# A minibinder and its variants against a Cytophagales carboxyltransferase domain-containing protein

The starting design was a helical minibinder of 69 residues that laid its first and third helices against a carboxyltransferase domain-containing protein from Cytophagales. All structures and binding effects described here, however plausible, were computed rather than measured.

Target sequence: MKGLFTLSILSEKAICVFLNKEIGLEAHREVLKLKETIESQKWPWLLETVPAYNSLGIFVDISFFESNTSLLIFFENWFSENIIDVNDASFPKTLIKSIPIKYDGVDLSFVSNYCKIPVNEVIAIHSQAVYTVAMIGFLPGFPYLLGMDERIFVPRKSTPRLKVAKGSVGIGGFQTGIYPSESPGGWQIIGTTALELFDLENLSYLSIGDKVKFKPI

Starting design: GAKEFLEEIIEKVGEALLLAMKDPGKVPHLKQVVQNLKDKFERERAGFSKAFQREMERYFRHTEILISL

The predicted pose of the binder on its target:
Amino acid sequence: MKGLFTLSILSEKAICVFLNKEIGLEAHREVLKLKETIESQKWPWLLETVPAYNSLGIFVDISFFESNTSLLIFFENWFSENIIDVNDASFPKTLIKSIPIKYDGVDLSFVSNYCKIPVNEVIAIHSQAVYTVAMIGFLPGFPYLLGMDERIFVPRKSTPRLKVAKGSVGIGGFQTGIYPSESPGGWQIIGTTALELFDLENLSYLSIGDKVKFKPI
Amino acid sequence: GAKEFLEEIIEKVGEALLLAMKDPGKVPHLKQVVQNLKDKFERERAGFSKAFQREMERYFRHTEILISL
């Protein structure tokens, strides 16, 4: 168990469990399975579990513990005493959220040339994949999507743009996602969506673990 | 209000992210900017709707985890 995970203090009332595995779909599925395993314990002090690429944040009612050090020790002992099966026996079927996209991004030609793949094939590769929302952060509603085909990985821009328009869809390294608001950014912009990712009335549209697919329009 | 606070997040976090993209040594600055916004949220939370408060609590939890990566 100890060689599979690394535990650290995240805050006064939280710890983080890191998988000793590189970022990818397999690691993220194991994080989701770990989340399920921890939630199945039904501990009355467990408030929330927050998955990321290859880690799980565990947030608790700290009044049940002497300190966050006691919380860390509890989980160190629990992991050492229990066999944690993170193998994925099946994938739960979830509703796939469709994101309408116009592939009109100013960097489509760059992506095509860098990857040596025609623009229409870049579009096909990007739009045919089913993505998992692995993180939402830094900007309210900004989803970081996991599952992009490596054939269309491209580096971030060497000089970031000062203003990336709201609704821009981009690629940066292994990541793809959607700018929920106008902001600076270094991703290669391949398209746009009119879908609202965050607003004051409905708040975040996507949640971690959601499945999404881009629909060309 | 909530609109102004969101605009502040976007502006300040966007600027800090831009700096960190140019210089990884600026990641601690990004962390501090996010912490300052969280502290402000906690001082002013009574002026926000309950739904907005819960959304910001989740936002800060997720963002803290993302930064620690």

The two helices met over the target loop G137–P140. From helix 1, binder L6 and I9 touched target P140, binder V13 and L17 covered target F138, and binder L18 and M21 reached target P160. From helix 3, binder Y59 and T63 hydrogen-bonded to the backbone of target F138, while binder H62, I65 and L66 rested on strands bearing target V50 and M135.

Each trial was made from, and compared with, the best design at that point, called the parent sequence.

## Trial 1: R61K and H62W

Together, R61K and H62W in helix 3 were predicted to impair binding. Lysine kept the salt bridge to target E48, and tryptophan added target I136 to the histidine's contacts with V50 and I208. The indole may have been too bulky, but neither edit was tested alone. Both were dropped.

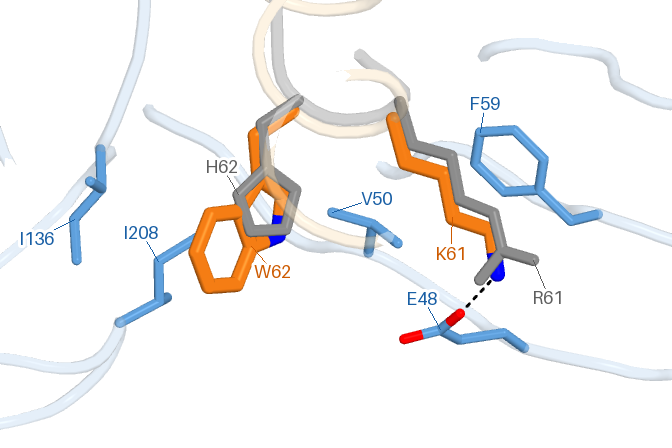
H62W and R61K, with old side chains in gray, new ones in orange, and target E48, V50, F59, I136 and I208 in blue. In every panel, a dashed line is a polar contact in that particular model; the discussion ignores those that don't recur across predictions.

## Trial 2: F52D and I65Y

F52D with I65Y, both in helix 3, was expected to make little difference and was not kept. Binder position 52 only grazed target L200 in either form. Tyrosine reached further across the strands than isoleucine, hydrogen-bonding to target V50, S55 and G57. Those bonds may have merely repaid the cost of desolvation, or F52D may have offset a gain.

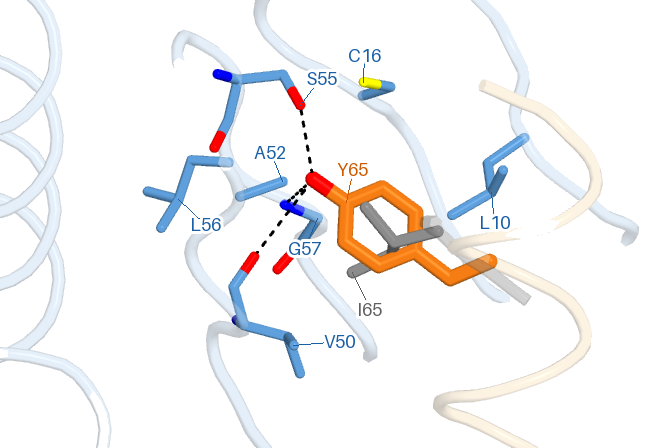
I65Y among target L10, V50, A52, S55 and G57.

## Trial 3: T63W and I65F

The helix 3 edits T63W and I65F left predicted binding about level, and the parent sequence stayed. Phenylalanine spread onto target C16, A52 and S55–G57. Tryptophan still touched target F138 but lacked the threonine's hydrogen bond, and binder L66 lost contact with that loop. Gains and losses may have cancelled.

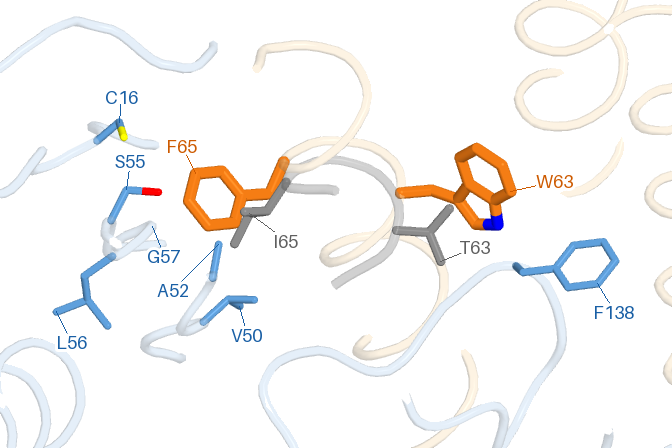
I65F and T63W beside target C16, V50, A52, S55 and F138.

## Trial 4: E57T

E57T in helix 3 was predicted to improve binding and entered the parent sequence. Neither side chain held a lasting contact with the target, so direct contacts did not explain the gain. Elsewhere, binder R61 no longer lay near the like charge of target K13, a possible benefit, although binder E55 lost its hydrogen bond to target S204.

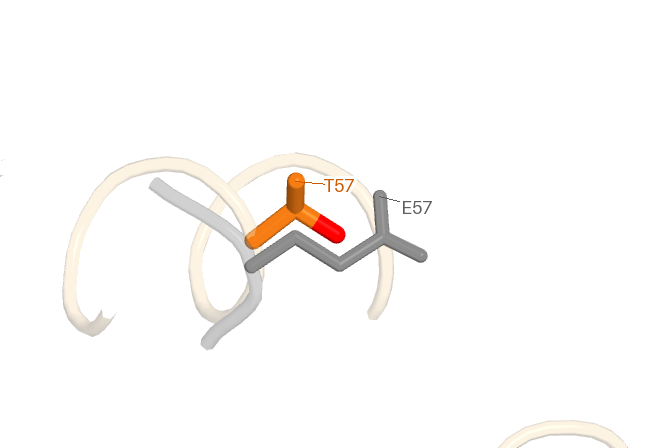
E57T, with no target residue near enough to be drawn.

## Trial 5: R61Y and T63F

The variant carrying R61Y and T63F was predicted to bind far worse and was discarded. Tyrosine lay against target V50 and F59 but could not replace the arginine's salt bridge to target E48. Phenylalanine, having no hydroxyl, gave up the hydrogen bond to the target F138 backbone. Losing both polar links plausibly caused the drop, though their shares could not be separated.

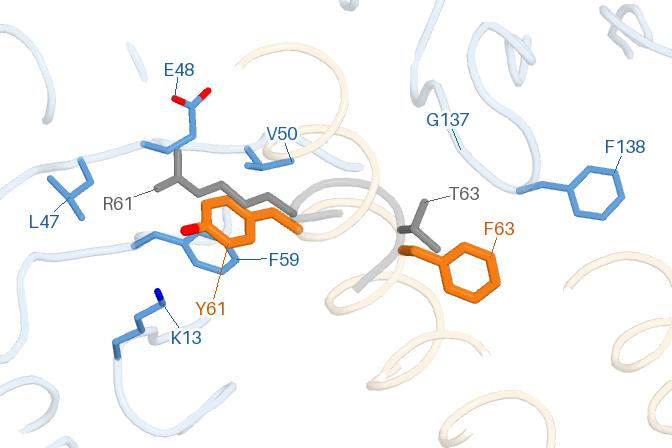
R61Y and T63F with target E48, V50, F59 and F138.

## Trial 6: I65K

I65K was expected neither to help nor to hurt, and was not adopted. Isoleucine had touched target L10, V50, F59 and M135. Lysine kept only V50 of these, stretching toward target C16 and A52 and hydrogen-bonding to S55. Its long aliphatic stem probably supplied enough nonpolar surface for a tolerant site.

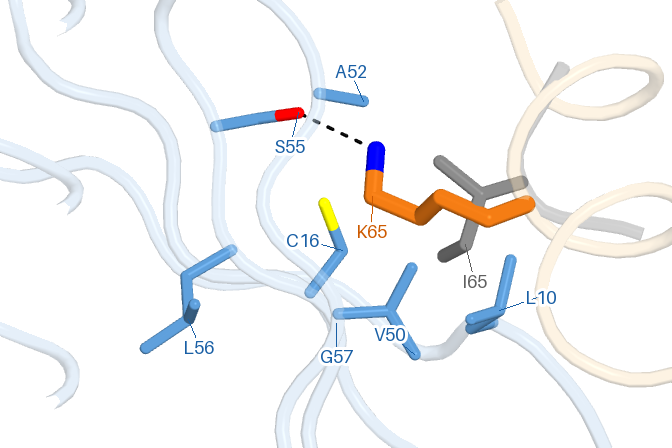
I65K near target C16, V50, A52 and S55.

## Trial 7: M21V and L66I

M21V in helix 1 and L66I in helix 3 were together predicted to weaken binding greatly, and neither was retained. The shorter valine still met target P160 but fell short of P184 and G185. Isoleucine kept the leucine's contacts with target M135, G137 and F138 but lost Y144. Both edits preserved hydrophobicity, suggesting that reach and shape mattered at one or both sites. Both also introduced β-branching, which helices generally disfavor.

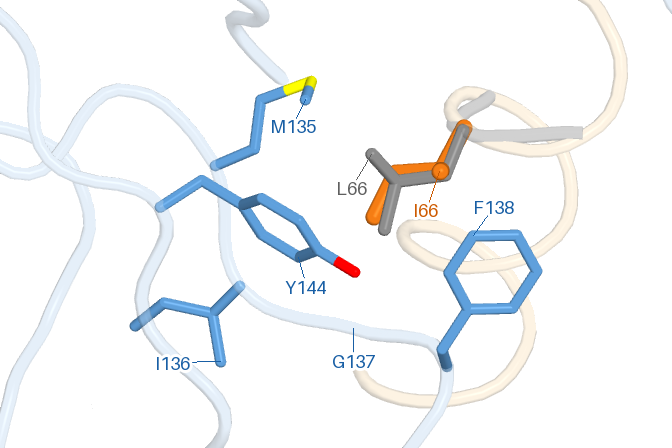
L66I against target M135, G137, F138 and Y144.

## Trial 8: E55H and Y59I

Combining E55H and Y59I in helix 3 was expected to hurt severely, so the parent sequence stood. Histidine touched target F198 and L203 as glutamate had. The tyrosine, however, had lain along target F138–P140 and hydrogen-bonded to the F138 backbone, whereas isoleucine reached only P140. That loss was the likelier cause, although the pairing left it unproven.

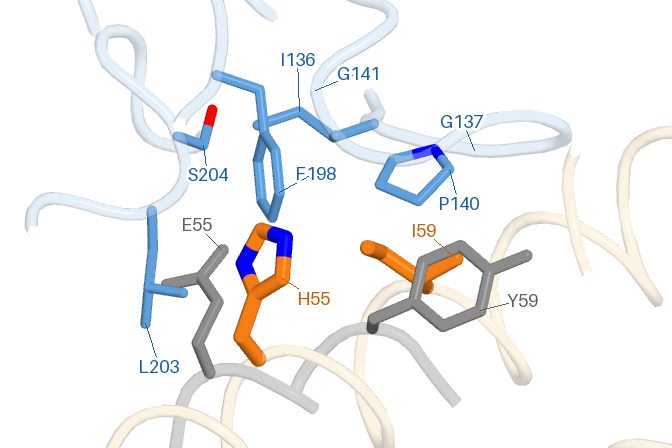
Y59I and E55H with target G137, P140, F198 and L203.

## Trial 9: R58W

With R58W in helix 3, the design was predicted to bind worse, and arginine was kept. Both side chains merely brushed target E48, and binder E55 regained its hydrogen bond to target S204. The contacts offered no explanation for the decline.

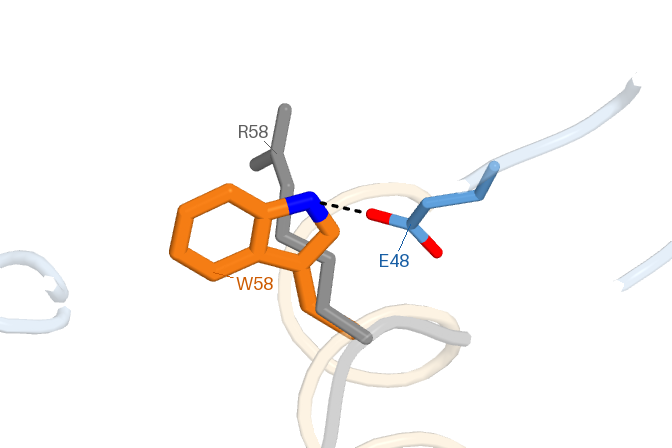
R58W beside target E48.

## Trial 10: L18Q

L18Q in helix 1 was predicted to impair binding and was set aside. Leucine had nestled among target P160, L162 and P184; glutamine exchanged L162 for G185. Binder M21 also slipped off target P160, and binder K3 off target L200. A polar amide probably suited this nonpolar patch less well.

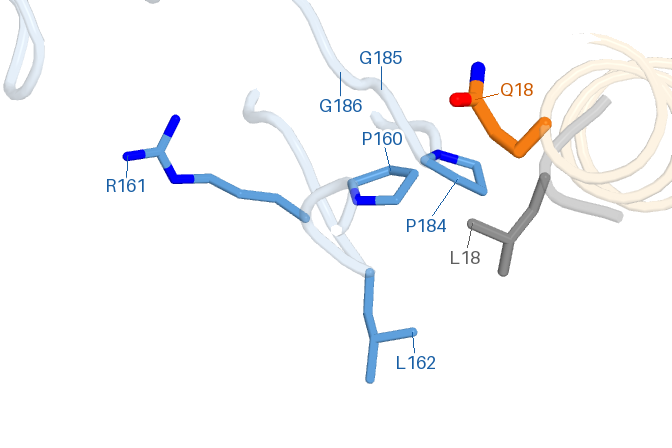
L18Q among target P160, L162, P184 and G185.

## Trial 11: E55K and I67L

Weaker binding was predicted for E55K with I67L, and this helix 3 pair was not carried forward. Leucine touched target F138 just as isoleucine had. Lysine left target F198 and hydrogen-bonded to the backbone of target E201. Meanwhile, binder H62 and T63 lost their hydrogen bonds to the backbones of target I136 and F138, suggesting that the helix sat less snugly.

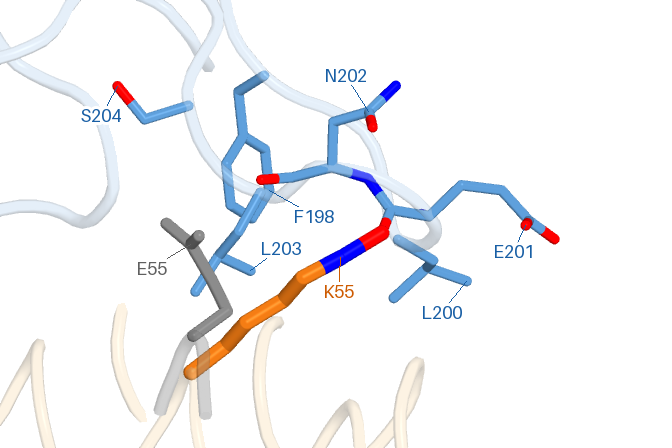
E55K near target F198, E201, N202 and L203.

## Trial 12: L17Q

L17Q in helix 1 was expected to help, and it joined the parent sequence. Glutamine rested against target F138 as leucine had, so the local contact did not account for the gain. Further away, binder E42 in helix 2 formed a salt bridge with target K13, although binder R45 also approached that lysine and binder R61 lost its bridge to target E48. This rearrangement may have been favorable on balance.

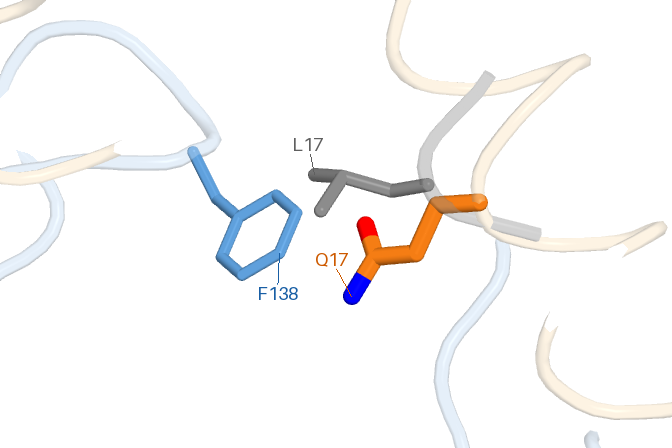
L17Q next to target F138.

## Trial 13: R58G

Predicted binding was essentially unchanged by R58G, which was not taken up. In this parent sequence, the arginine lay against target V50, I136 and I208 and hydrogen-bonded to S204. Glycine gave up nearly all of this, implying that those contacts had contributed little overall.

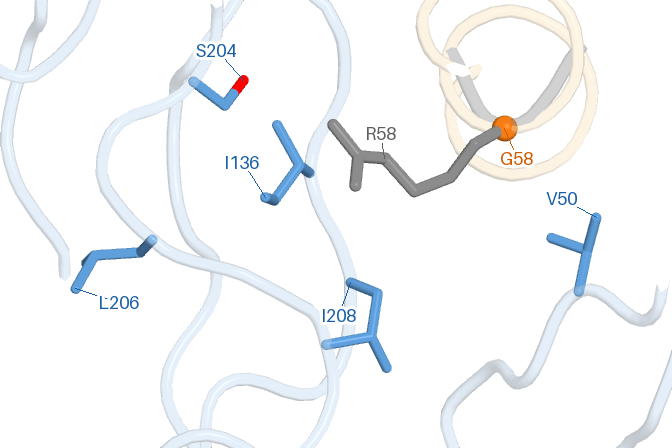
R58G with target V50, I136, S204 and I208.

## Trial 14: L6V and I10R

The helix 1 pair L6V and I10R was predicted to strengthen binding and became part of the parent sequence. Both old side chains had touched target P140, and neither new one did. Valine kept target F198 and added L200, while arginine hydrogen-bonded to target S181. A long polar side chain may have suited that serine better than isoleucine, but neither edit could be credited alone.

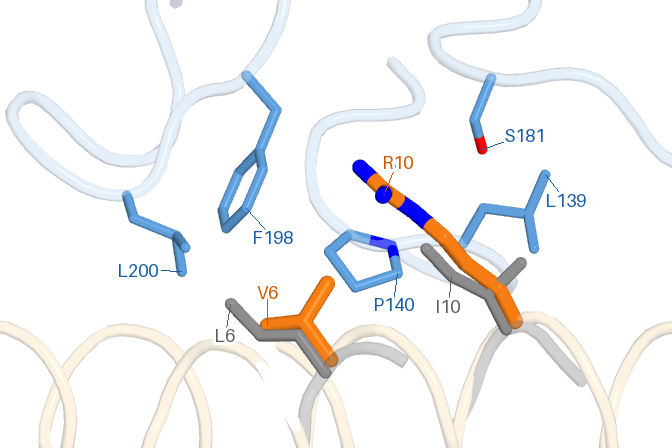
L6V and I10R near target P140, S181, F198 and L200.

## Trial 15: A2G and Y59S

A2G in helix 1 with Y59S in helix 3 was predicted to impair binding, and both were dropped. Binder position 2 scarcely reached target L200 either way. Serine retained a hydroxyl but was apparently too short to bond to the target F138 backbone, and it only skimmed the loop that the ring had covered. This probably mattered more than A2G, though glycine can also loosen a helix.

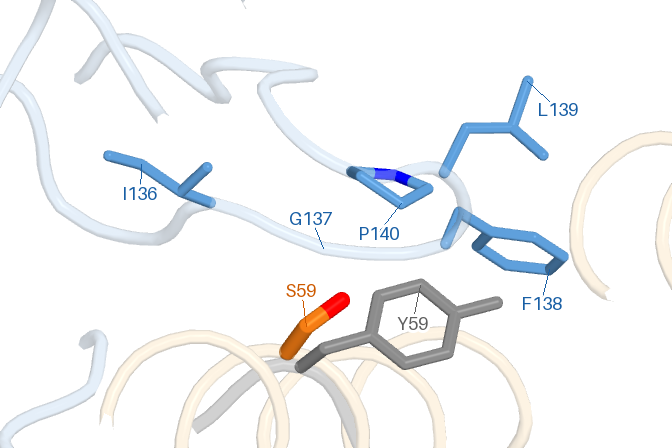
Y59S beside target I136, G137, F138, L139 and P140.

## The final design

The best design of the series carried L6V, I10R, L17Q and E57T. It was predicted to bind far better than the start, with a confidently modelled interface.

Final design: GAKEFVEEIREKVGEAQLLAMKDPGKVPHLKQVVQNLKDKFERERAGFSKAFQREMTRYFRHTEILISL

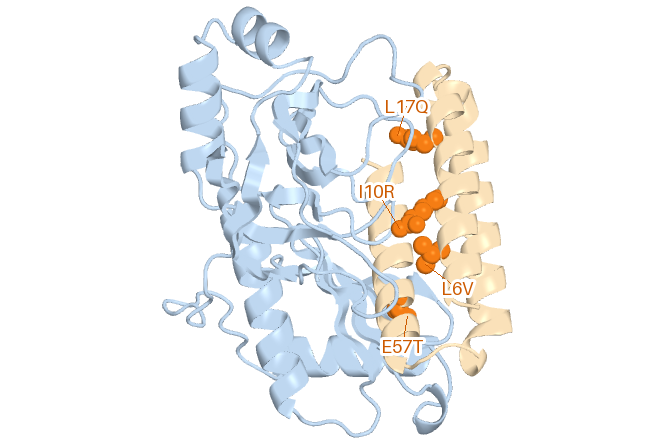
The final complex, with the target in pale blue, the binder in pale orange and side chains that differ from the start as orange spheres.

## What the target wanted from a binder

The predictions favored a binder that both covered the target's G137–P140 loop and hydrogen-bonded to its backbone. Tyrosine at binder position 59 and threonine at 63 did this, while histidine at 62 bonded to neighboring target I136. They also favored nonpolar side chains with enough reach: binder L18 and M21 at target P160 and P184, and binder L66 at target M135 and Y144. Except for L18, this evidence came from paired edits.

Around that core, the predictions favored neutral polar side chains at binder positions 17 and 57, and valine at 6 together with arginine at 10. Binder position 65 accepted aliphatic, aromatic or basic residues without clear gain, and position 58 tolerated glycine but not tryptophan.

The changes to avoid, as modelled, were a polar replacement for binder L18 and the combinations that shortened Y59, put β-branched residues at 21 and 66, reversed the charge at 55, or placed larger aromatic side chains at 61 or 62. Additional contacts alone did not reliably improve predicted binding.